The target is a thioredoxin-dependent peroxiredoxin from an unclassified member of the Methanomassiliicoccales.

Target sequence: MITGKAPPLGTKVVDFTLPDESNRPVGLSELRADGPVLIFFYPSDFGMLCSIQMGEVRDKYQQFVDAGVRVVGISTNTYYSHAAWRSNMRLPFTLLSDVDGKVAEAFGVLCPKDSWFKGRACRSAFIISKEGVLLYAWVPEDTHQTPDIDGLIKECRKITGR

Starting binder sequence: GIEFSPEEVDEYMEKMFKEGGEEKVKKAMSIMMKIIIKDDEEVEELAEEVVKIIQEFFPDLDDEEAYELFKALVKYLREDQ

Predicted structure:
Amino acid sequence: MITGKAPPLGTKVVDFTLPDESNRPVGLSELRADGPVLIFFYPSDFGMLCSIQMGEVRDKYQQFVDAGVRVVGISTNTYYSHAAWRSNMRLPFTLLSDVDGKVAEAFGVLCPKDSWFKGRACRSAFIISKEGVLLYAWVPEDTHQTPDIDGLIKECRKITGR
Amino acid sequence: GIEFSPEEVDEYMEKMFKEGGEEKVKKAMSIMMKIIIKDDEEVEELAEEVVKIIQEFFPDLDDEEAYELFKALVKYLREDQ
Repeated sequence: MITGKAPPLGTKVVDFTLPDESNRPVGLSELRADGPVLIFFYPSDFGMLCSIQMGEVRDKYQQFVDAGVRVVGISTNTYYSHAAWRSNMRLPFTLLSDVDGKVAEAFGVLCPKDSWFKGRACRSAFIISKEGVLLYAWVPEDTHQTPDIDGLIKECRKITGR
Repeated sequence: GIEFSPEEVDEYMEKMFKEGGEEKVKKAMSIMMKIIIKDDEEVEELAEEVVKIIQEFFPDLDDEEAYELFKALVKYLREDQ
């Protein structure tokens, strides 16, 4: 049984440092230095639903930039996969490698033990303030649900006042 | 044949991206894109082509093993339950 419980809204999230697609260590403090961070957890690079979701994020990326929110994707894939997928999809945002699943676990989004994707990050979205506080969480019961990207853009604008 | 876990698919994909060389990797990525946009019947028609690509990267896999990896790859990419 997964303990899949997201941190309470309004609390500080656990800090982390993970390698990006170039194997450079990237900390959450770096990501949030200039404003809120939108984190997308997802189960696999090159996955069909992951590609549909991230394609929409890419296509609407300027709207996140205009809202003043940095976007990052996190999965348990290694940086080799992230480099290839980011290039293939022409994603304009960073992908971070949570190979041991510890960051996904801390956010309560490690996939259930009885699923084919056990040990991976299940699809979810979180918005973290510049101060490291959890402002928004979307954690569906079924990882086959994709996030409402237009709704997330609206939430980002609400948070930043833009 | 033996079934491949998602972790084993990851290991094969990571070796391909790390060691595969630009031309083979481009071919592999093109095929993976077809797998995620085509229907089940069209994907099964790709089986021979994908098995050959798998064996270009991993010549120690026989036909049955490569076909089992193809099936696991389809499930992995389609995020099929």

No experimental measurements are used here: the structures, and the effects of each substitution on binding, are all computational predictions.

### Ser5Thr

The first mutant carries Ser5Thr, in the loop before the binder's first helix, and its predicted binding is unchanged. Neither Ser5 nor Thr5 keeps a steady contact with the target. The two side chains are both small and carry a hydroxyl, which probably explains the indifference. A hydrogen bond between binder Tyr76 and target Asn77 disappears, without visible consequence for the prediction. The starting sequence remains the parent sequence.

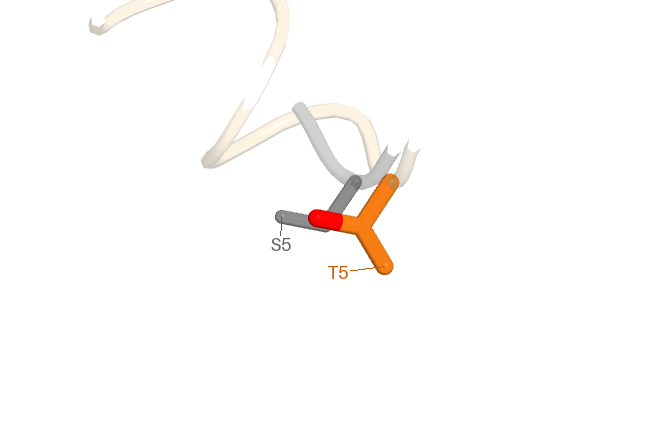
Close-up of Ser5Thr, with the old side chain in gray and the new one in orange; no target residue lies close enough to be drawn in blue. Here and below, any dashes link polar atoms that lie close in one sampled model; the text goes by what most predictions agree on, which may be fewer bonds.

### Phe4Tyr, Glu14Asp and Lys18Arg

This mutant combines Phe4Tyr in the N-terminal loop with Glu14Asp and Lys18Arg on helix 1. Together they improve predicted binding, and the triple mutant becomes the parent sequence. Residue 4 makes only slight contact with target Trp116 in either form. Glu14 rests against target Thr78; Asp14 does the same and adds a hydrogen bond to it. Lys18 and Arg18 both lie against target Tyr80. The new hydrogen bond may contribute to the gain, but the three substitutions are not separated, so none can be credited alone.

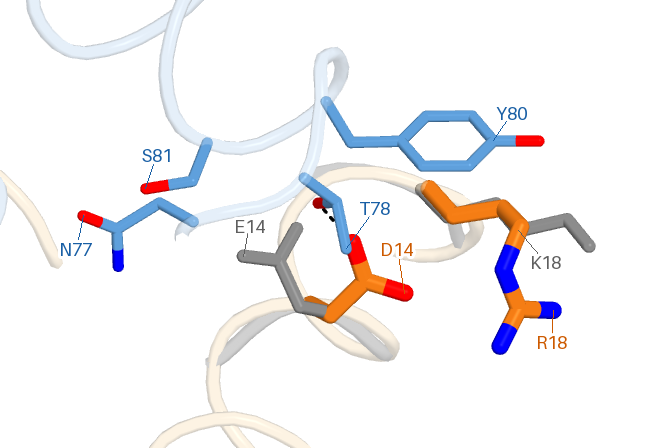
Close-up of Glu14Asp and Lys18Arg beside target residues Asn77, Thr78, Tyr80 and Ser81.

### Lys75Arg

Lys75Arg, on helix 4, is expected to enhance affinity, and it is carried forward into the parent sequence. Both the old and the new side chain lie against target Trp116. Arginine keeps the positive charge but presents a broader, flatter group, which plausibly suits a large aromatic neighbour better. Nearby, binder Pro6 gains contact with target Phe117, Tyr76 with Trp116, and Gln81 forms a hydrogen bond to Ser115.

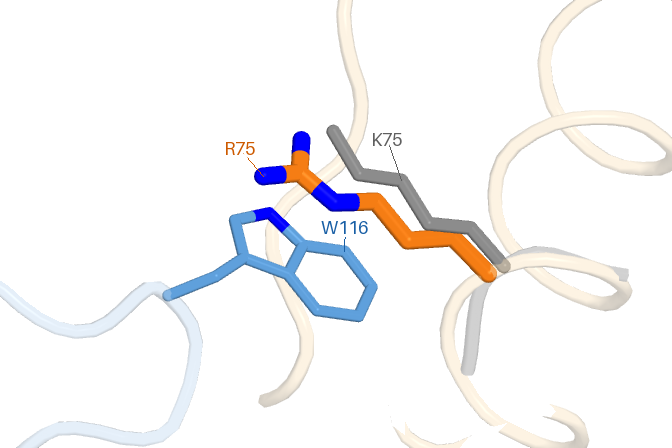
Close-up of Lys75Arg beside target Trp116.

### Glu79Tyr

With Glu79Tyr, in the loop after helix 4, computed binding goes down, so the parent sequence stands. Glu79 is heavily engaged: its side chain hydrogen-bonds to the target backbone at Met48, Leu49 and Cys50 and forms a salt bridge with target Arg123, while its own backbone hydrogen-bonds to His144. Tyr79 has none of these and instead packs against Trp116 and Phe117. The likely reason for the drop is that an uncharged ring cannot replace the carboxylate's salt bridge.

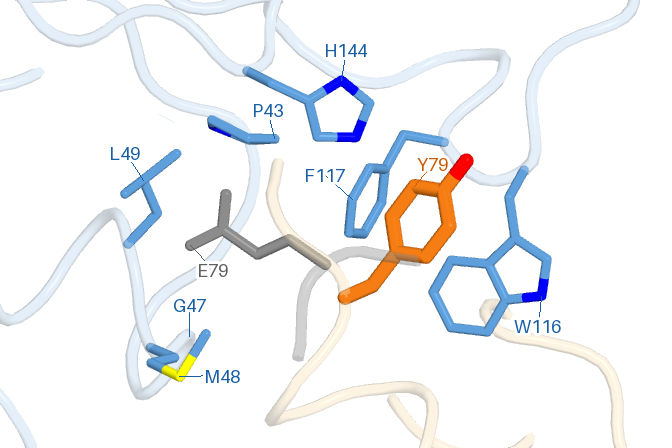
Close-up of Glu79Tyr with target residues Pro43, Gly47, Met48, Leu49, Trp116, Phe117 and His144.

### Leu77Phe

Leu77Phe, on helix 4, is expected to reduce affinity, and the substitution is not retained. The residue's own contacts survive: Leu77 and Phe77 both pack on target Phe46 and share a backbone-to-backbone hydrogen bond with Met48. The differences lie around it. Binder Met13 loses its contact with Phe46, Met29 loses Asn88 and Pro6 loses Phe117, although Met33 now reaches Phe46. The larger phenyl ring may crowd its neighbours out of a well-filled greasy patch.

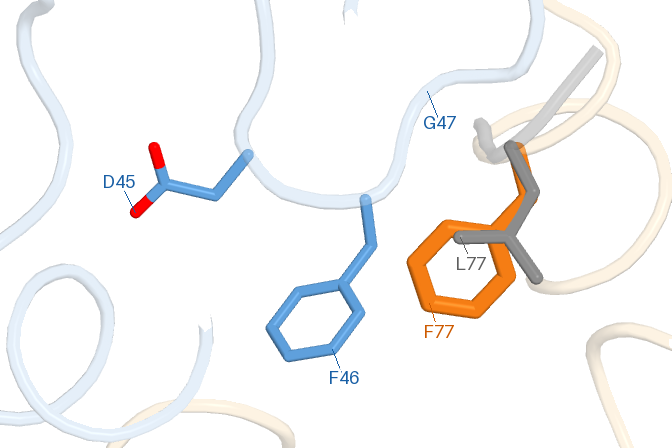
Close-up of Leu77Phe with target residues Asp45, Phe46 and Gly47.

### Arg75Gln

Position 75 is revisited with Arg75Gln, and predicted binding is reduced; Arg75 stays in the parent sequence. Gln75 still packs on target Trp116, so the contact itself is not what is missing. Glutamine is shorter and uncharged, and the loss of arginine's bulk and positive charge is a reasonable explanation. Other contacts also go: Pro6 with Phe117, the Tyr76 hydrogen bond to Asn77, and one from the Glu79 side chain to the backbone of Met48.

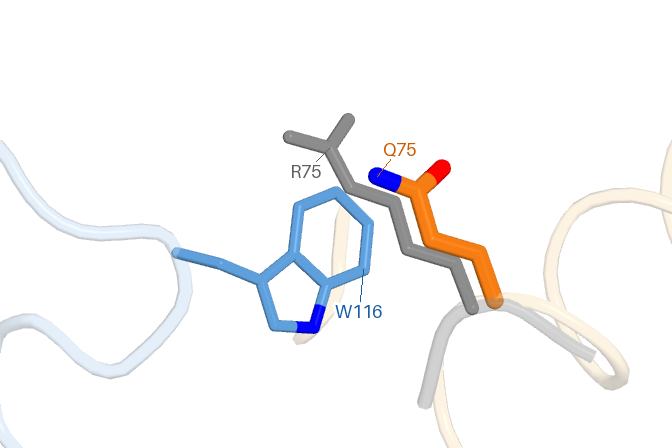
Close-up of Arg75Gln beside target Trp116.

### Glu79Ala

Glu79Ala removes most of the side chain at position 79. Computed binding goes down again, and the parent sequence is unchanged. As in the tyrosine mutant, the hydrogen bonds to the target and the salt bridge with Arg123 vanish, leaving Ala79 against Trp116 and Phe117. Asp80 partly compensates with a hydrogen bond to the backbone of target Leu49, and Tyr76 gains one to Ser44. Since a large ring and a small methyl group both fall short, the acidic group itself appears to matter here.

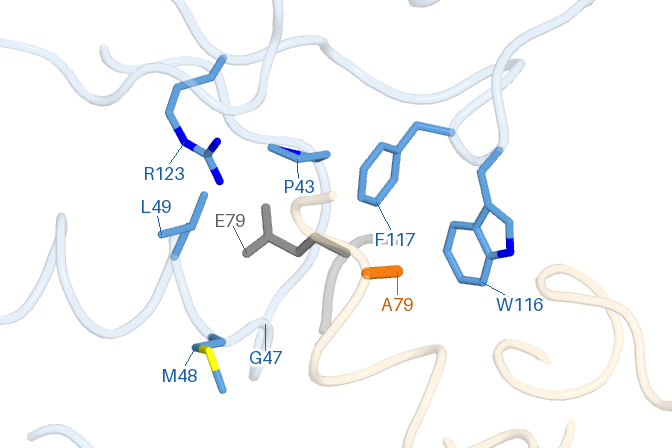
Close-up of Glu79Ala with target residues Pro43, Gly47, Met48, Leu49, Trp116, Phe117 and Arg123.

### Pro6Gln

Pro6Gln lies at the start of helix 1, and its predicted binding is much reduced, so proline is kept. Pro6 packs on target Trp116 and Phe117. Gln6 keeps Trp116, loses Phe117 and touches Arg120 instead. A polar, flexible side chain is probably a poorer partner for these aromatic rings than compact, greasy proline. The mutant also loses the Tyr76 hydrogen bond to Asn77 and part of the Glu79 network, including its bond to the Met48 backbone.

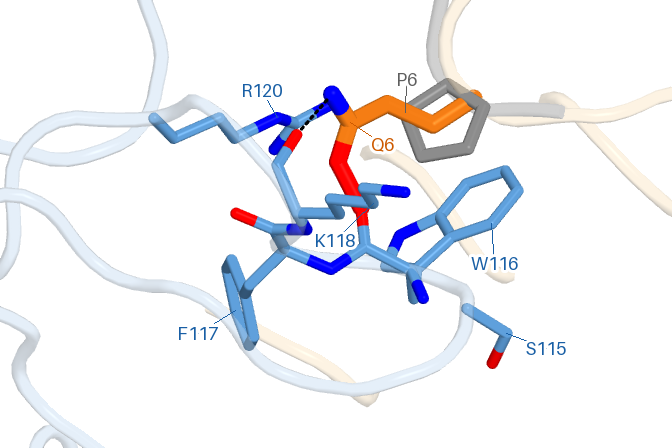
Close-up of Pro6Gln with target residues Ser115, Trp116, Phe117, Lys118 and Arg120.

### Met32Ile, Ile36Leu and Gln81Asn

Two substitutions on helix 2, Met32Ile and Ile36Leu, are joined by Gln81Asn at the C-terminus. The combination is expected to reduce affinity and is set aside. Ile32 still packs on target Phe46, and Leu36 on Met48. Residue 81 changes more: Gln81 hydrogen-bonds to Ser115 and Thr143, whereas Asn81 shifts to Pro43, Gly47 and Phe117 and makes backbone hydrogen bonds to Leu49, Cys50 and Arg123. Glu79 meanwhile loses its bond to the Met48 backbone. That disturbance may underlie the decline, but the effects of the three substitutions cannot be separated.

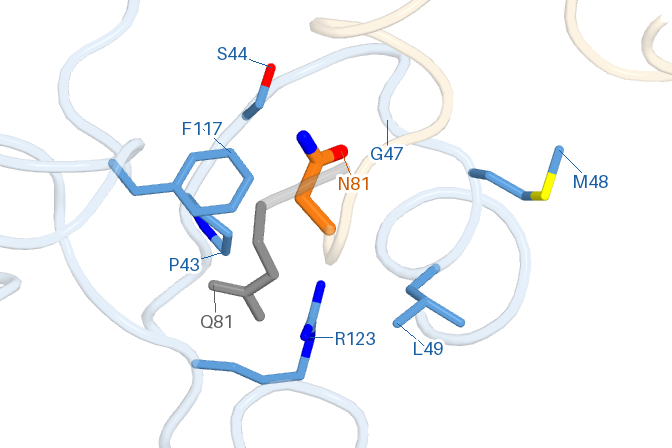
Close-up of Gln81Asn, with the old binder laid onto the new pose, beside target residues Pro43, Ser44, Gly47, Met48, Leu49, Phe117 and Arg123.

### Asp14Arg, Phe17Tyr and Arg18Leu

This mutant changes three helix 1 residues at once: Asp14Arg, Phe17Tyr and Arg18Leu. Its predicted binding is greatly reduced, and the parent sequence stays as it is. In the parent, Asp14 hydrogen-bonds to target Thr78, Phe17 packs among Phe46, Tyr80, Ser81 and Ala84, and Arg18 lies on Tyr80. The model does not place the mutant reliably on the target, so no new contacts can be read. Reversing the charge at position 14 and adding a hydroxyl to a greasy ring are both plausible causes, but neither is isolated.

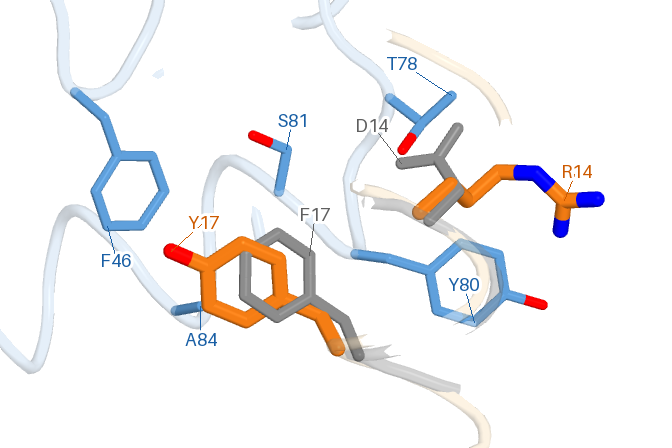
Close-up of Phe17Tyr and Asp14Arg, with the mutant laid onto the earlier pose, beside target residues Phe46, Thr78, Tyr80, Ser81 and Ala84.

### Asp10Arg

Asp10Arg reverses the charge at a helix 1 position, and computed binding goes up by a large margin. The mutant becomes the parent sequence. Asp10 forms a salt bridge with target Arg120. Arg10 gives that up and sits near Arg120 despite the like charge, but its side chain hydrogen-bonds to Thr76 and to the backbone of Pro43 and Thr76. The longer side chain's additional hydrogen bonds plausibly outweigh the lost salt bridge. The gain comes even though Pro6 loses Phe117 and Tyr76 loses its hydrogen bond to Asn77.

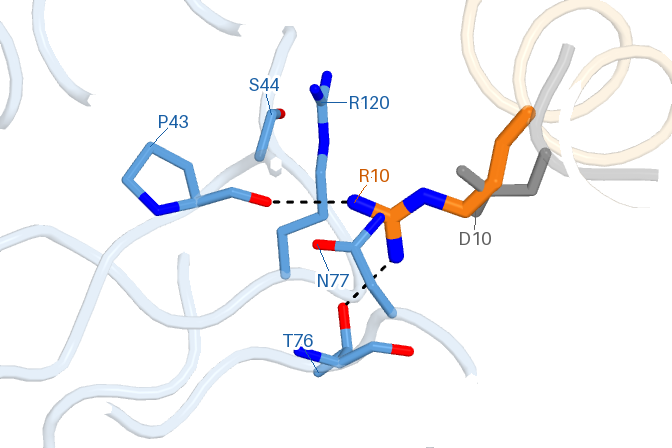
Close-up of Asp10Arg with target residues Pro43, Ser44, Thr76, Asn77 and Arg120.

### Asp14Glu, Arg18Met and Asp80Ser

Asp14Glu and Arg18Met on helix 1 are combined with Asp80Ser in the C-terminal loop. This mutant is expected to have far lower affinity, and none of its substitutions is kept. Glu14 actually gains hydrogen bonds, reaching target Asn77 as well as Thr78, and Met18 still packs on Tyr80. Ser80, however, makes only marginal contacts where Asp80 packs on Trp116, and Arg10 loses its bond to the Pro43 backbone. Loss of charge at positions 18 and 80 may contribute, but the contacts do not single out a cause.

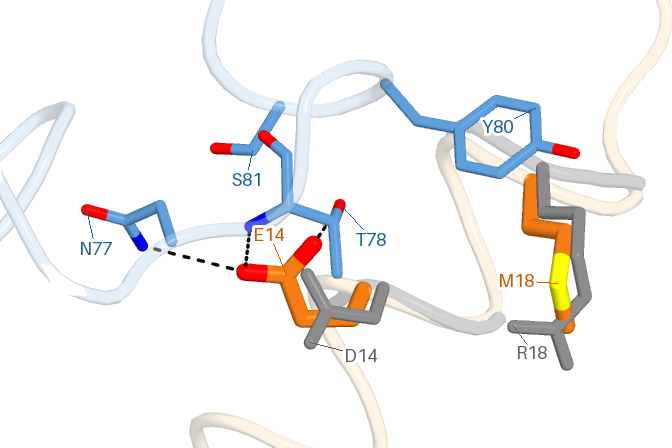
Close-up of Asp14Glu and Arg18Met with target residues Asn77, Thr78, Tyr80 and Ser81.

### Leu77Lys

Leu77Lys puts a charged side chain at the helix 4 position tested earlier with phenylalanine. Predicted binding is strongly reduced, and leucine remains. Leu77 packs on target Phe46; for Lys77 the model gives no trustworthy placement, so its contacts cannot be described. A positive charge in a greasy setting is the likely problem.

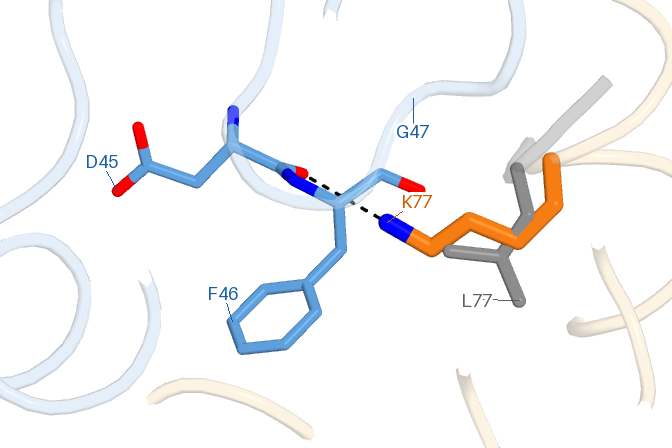
Close-up of Leu77Lys with target residues Asp45, Phe46 and Gly47.

### Arg78Met

Arg78Met, also on helix 4, sharply lowers computed binding, and the parent sequence is retained. The contacts at the site offer little explanation, since Arg78 and Met78 each only graze target Met48. Farther away, binder Met29 loses Ala84 and Asn88, and Met32 loses Phe46. How the substitution leads to these losses is unclear.

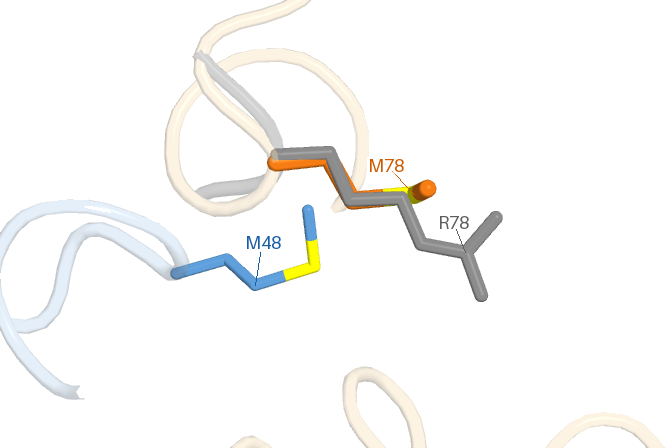
Close-up of Arg78Met beside target Met48.

### Phe17Leu, Met32Tyr and Arg75Tyr

The last mutant joins Phe17Leu on helix 1, Met32Tyr on helix 2 and Arg75Tyr on helix 4. Predicted binding is again much reduced, and the parent sequence is unchanged. Leu17 keeps target Phe46 and Ser81 but loses Tyr80 and Ala84, which fits its smaller size. Tyr32 still packs on Phe46, and Tyr75 on Trp116. Asp14 and Asp80 also lose their packing on Thr78 and Trp116. The share of each substitution remains unknown.

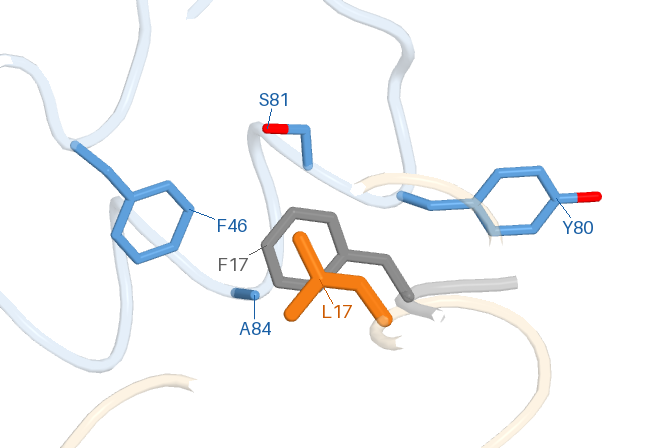
Close-up of Phe17Leu with target residues Phe46, Tyr80, Ser81 and Ala84.

### The best sequence and what the target favours

The best sequence overall is the Asp10Arg mutant, which also carries Phe4Tyr, Glu14Asp, Lys18Arg and Lys75Arg. Its predicted binding is far better than that of the starting sequence.

Best binder sequence: GIEYSPEEVREYMDKMFREGGEEKVKKAMSIMMKIIIKDDEEVEELAEEVVKIIQEFFPDLDDEEAYELFKALVRYLREDQ

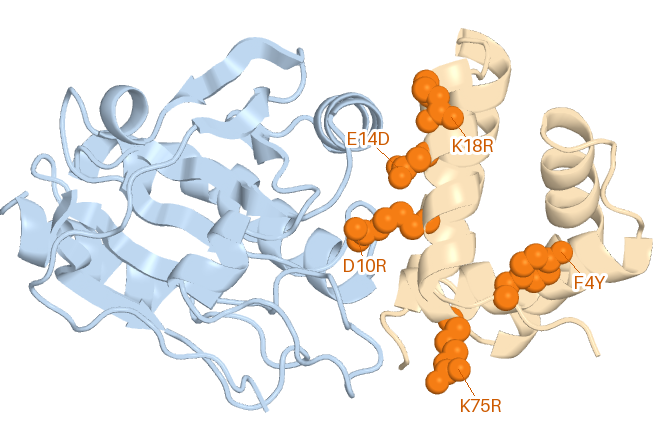
The whole final complex, with the target in pale blue, the binder in pale orange and the side chains that differ from the start as orange spheres.

The predictions favour a binder that matches a greasy patch and a polar rim on this target. Around target Phe46, they favour leucine at position 77, where both a larger ring and a charge do worse. Phenylalanine at 17 and methionine at 32 also serve this patch, though their replacements were tested only in combinations. Near Trp116, compact proline at position 6 is preferred to polar glutamine, and arginine at 75 to lysine or glutamine.

On the polar side, an acidic residue at position 79 is strongly supported, because it meets Arg123 and the backbone of Met48 to Cys50, and neither tyrosine nor alanine replaces it. Arginine at position 10 gives the largest predicted gain from a single substitution, so a salt bridge is not always the best use of a site when a longer side chain can form several hydrogen bonds.

Some advice must stay tentative. Aspartate at 14 and arginine at 18 belong to a favourable combination, but their separate effects are unknown, as are those of changes at 36, 80 and 81. Arginine at 78 is best left alone, although its contacts do not show why, while position 5 tolerates the one small change tried. Above all, the predictions advise against putting charge into the Phe46 patch or removing the acid at position 79.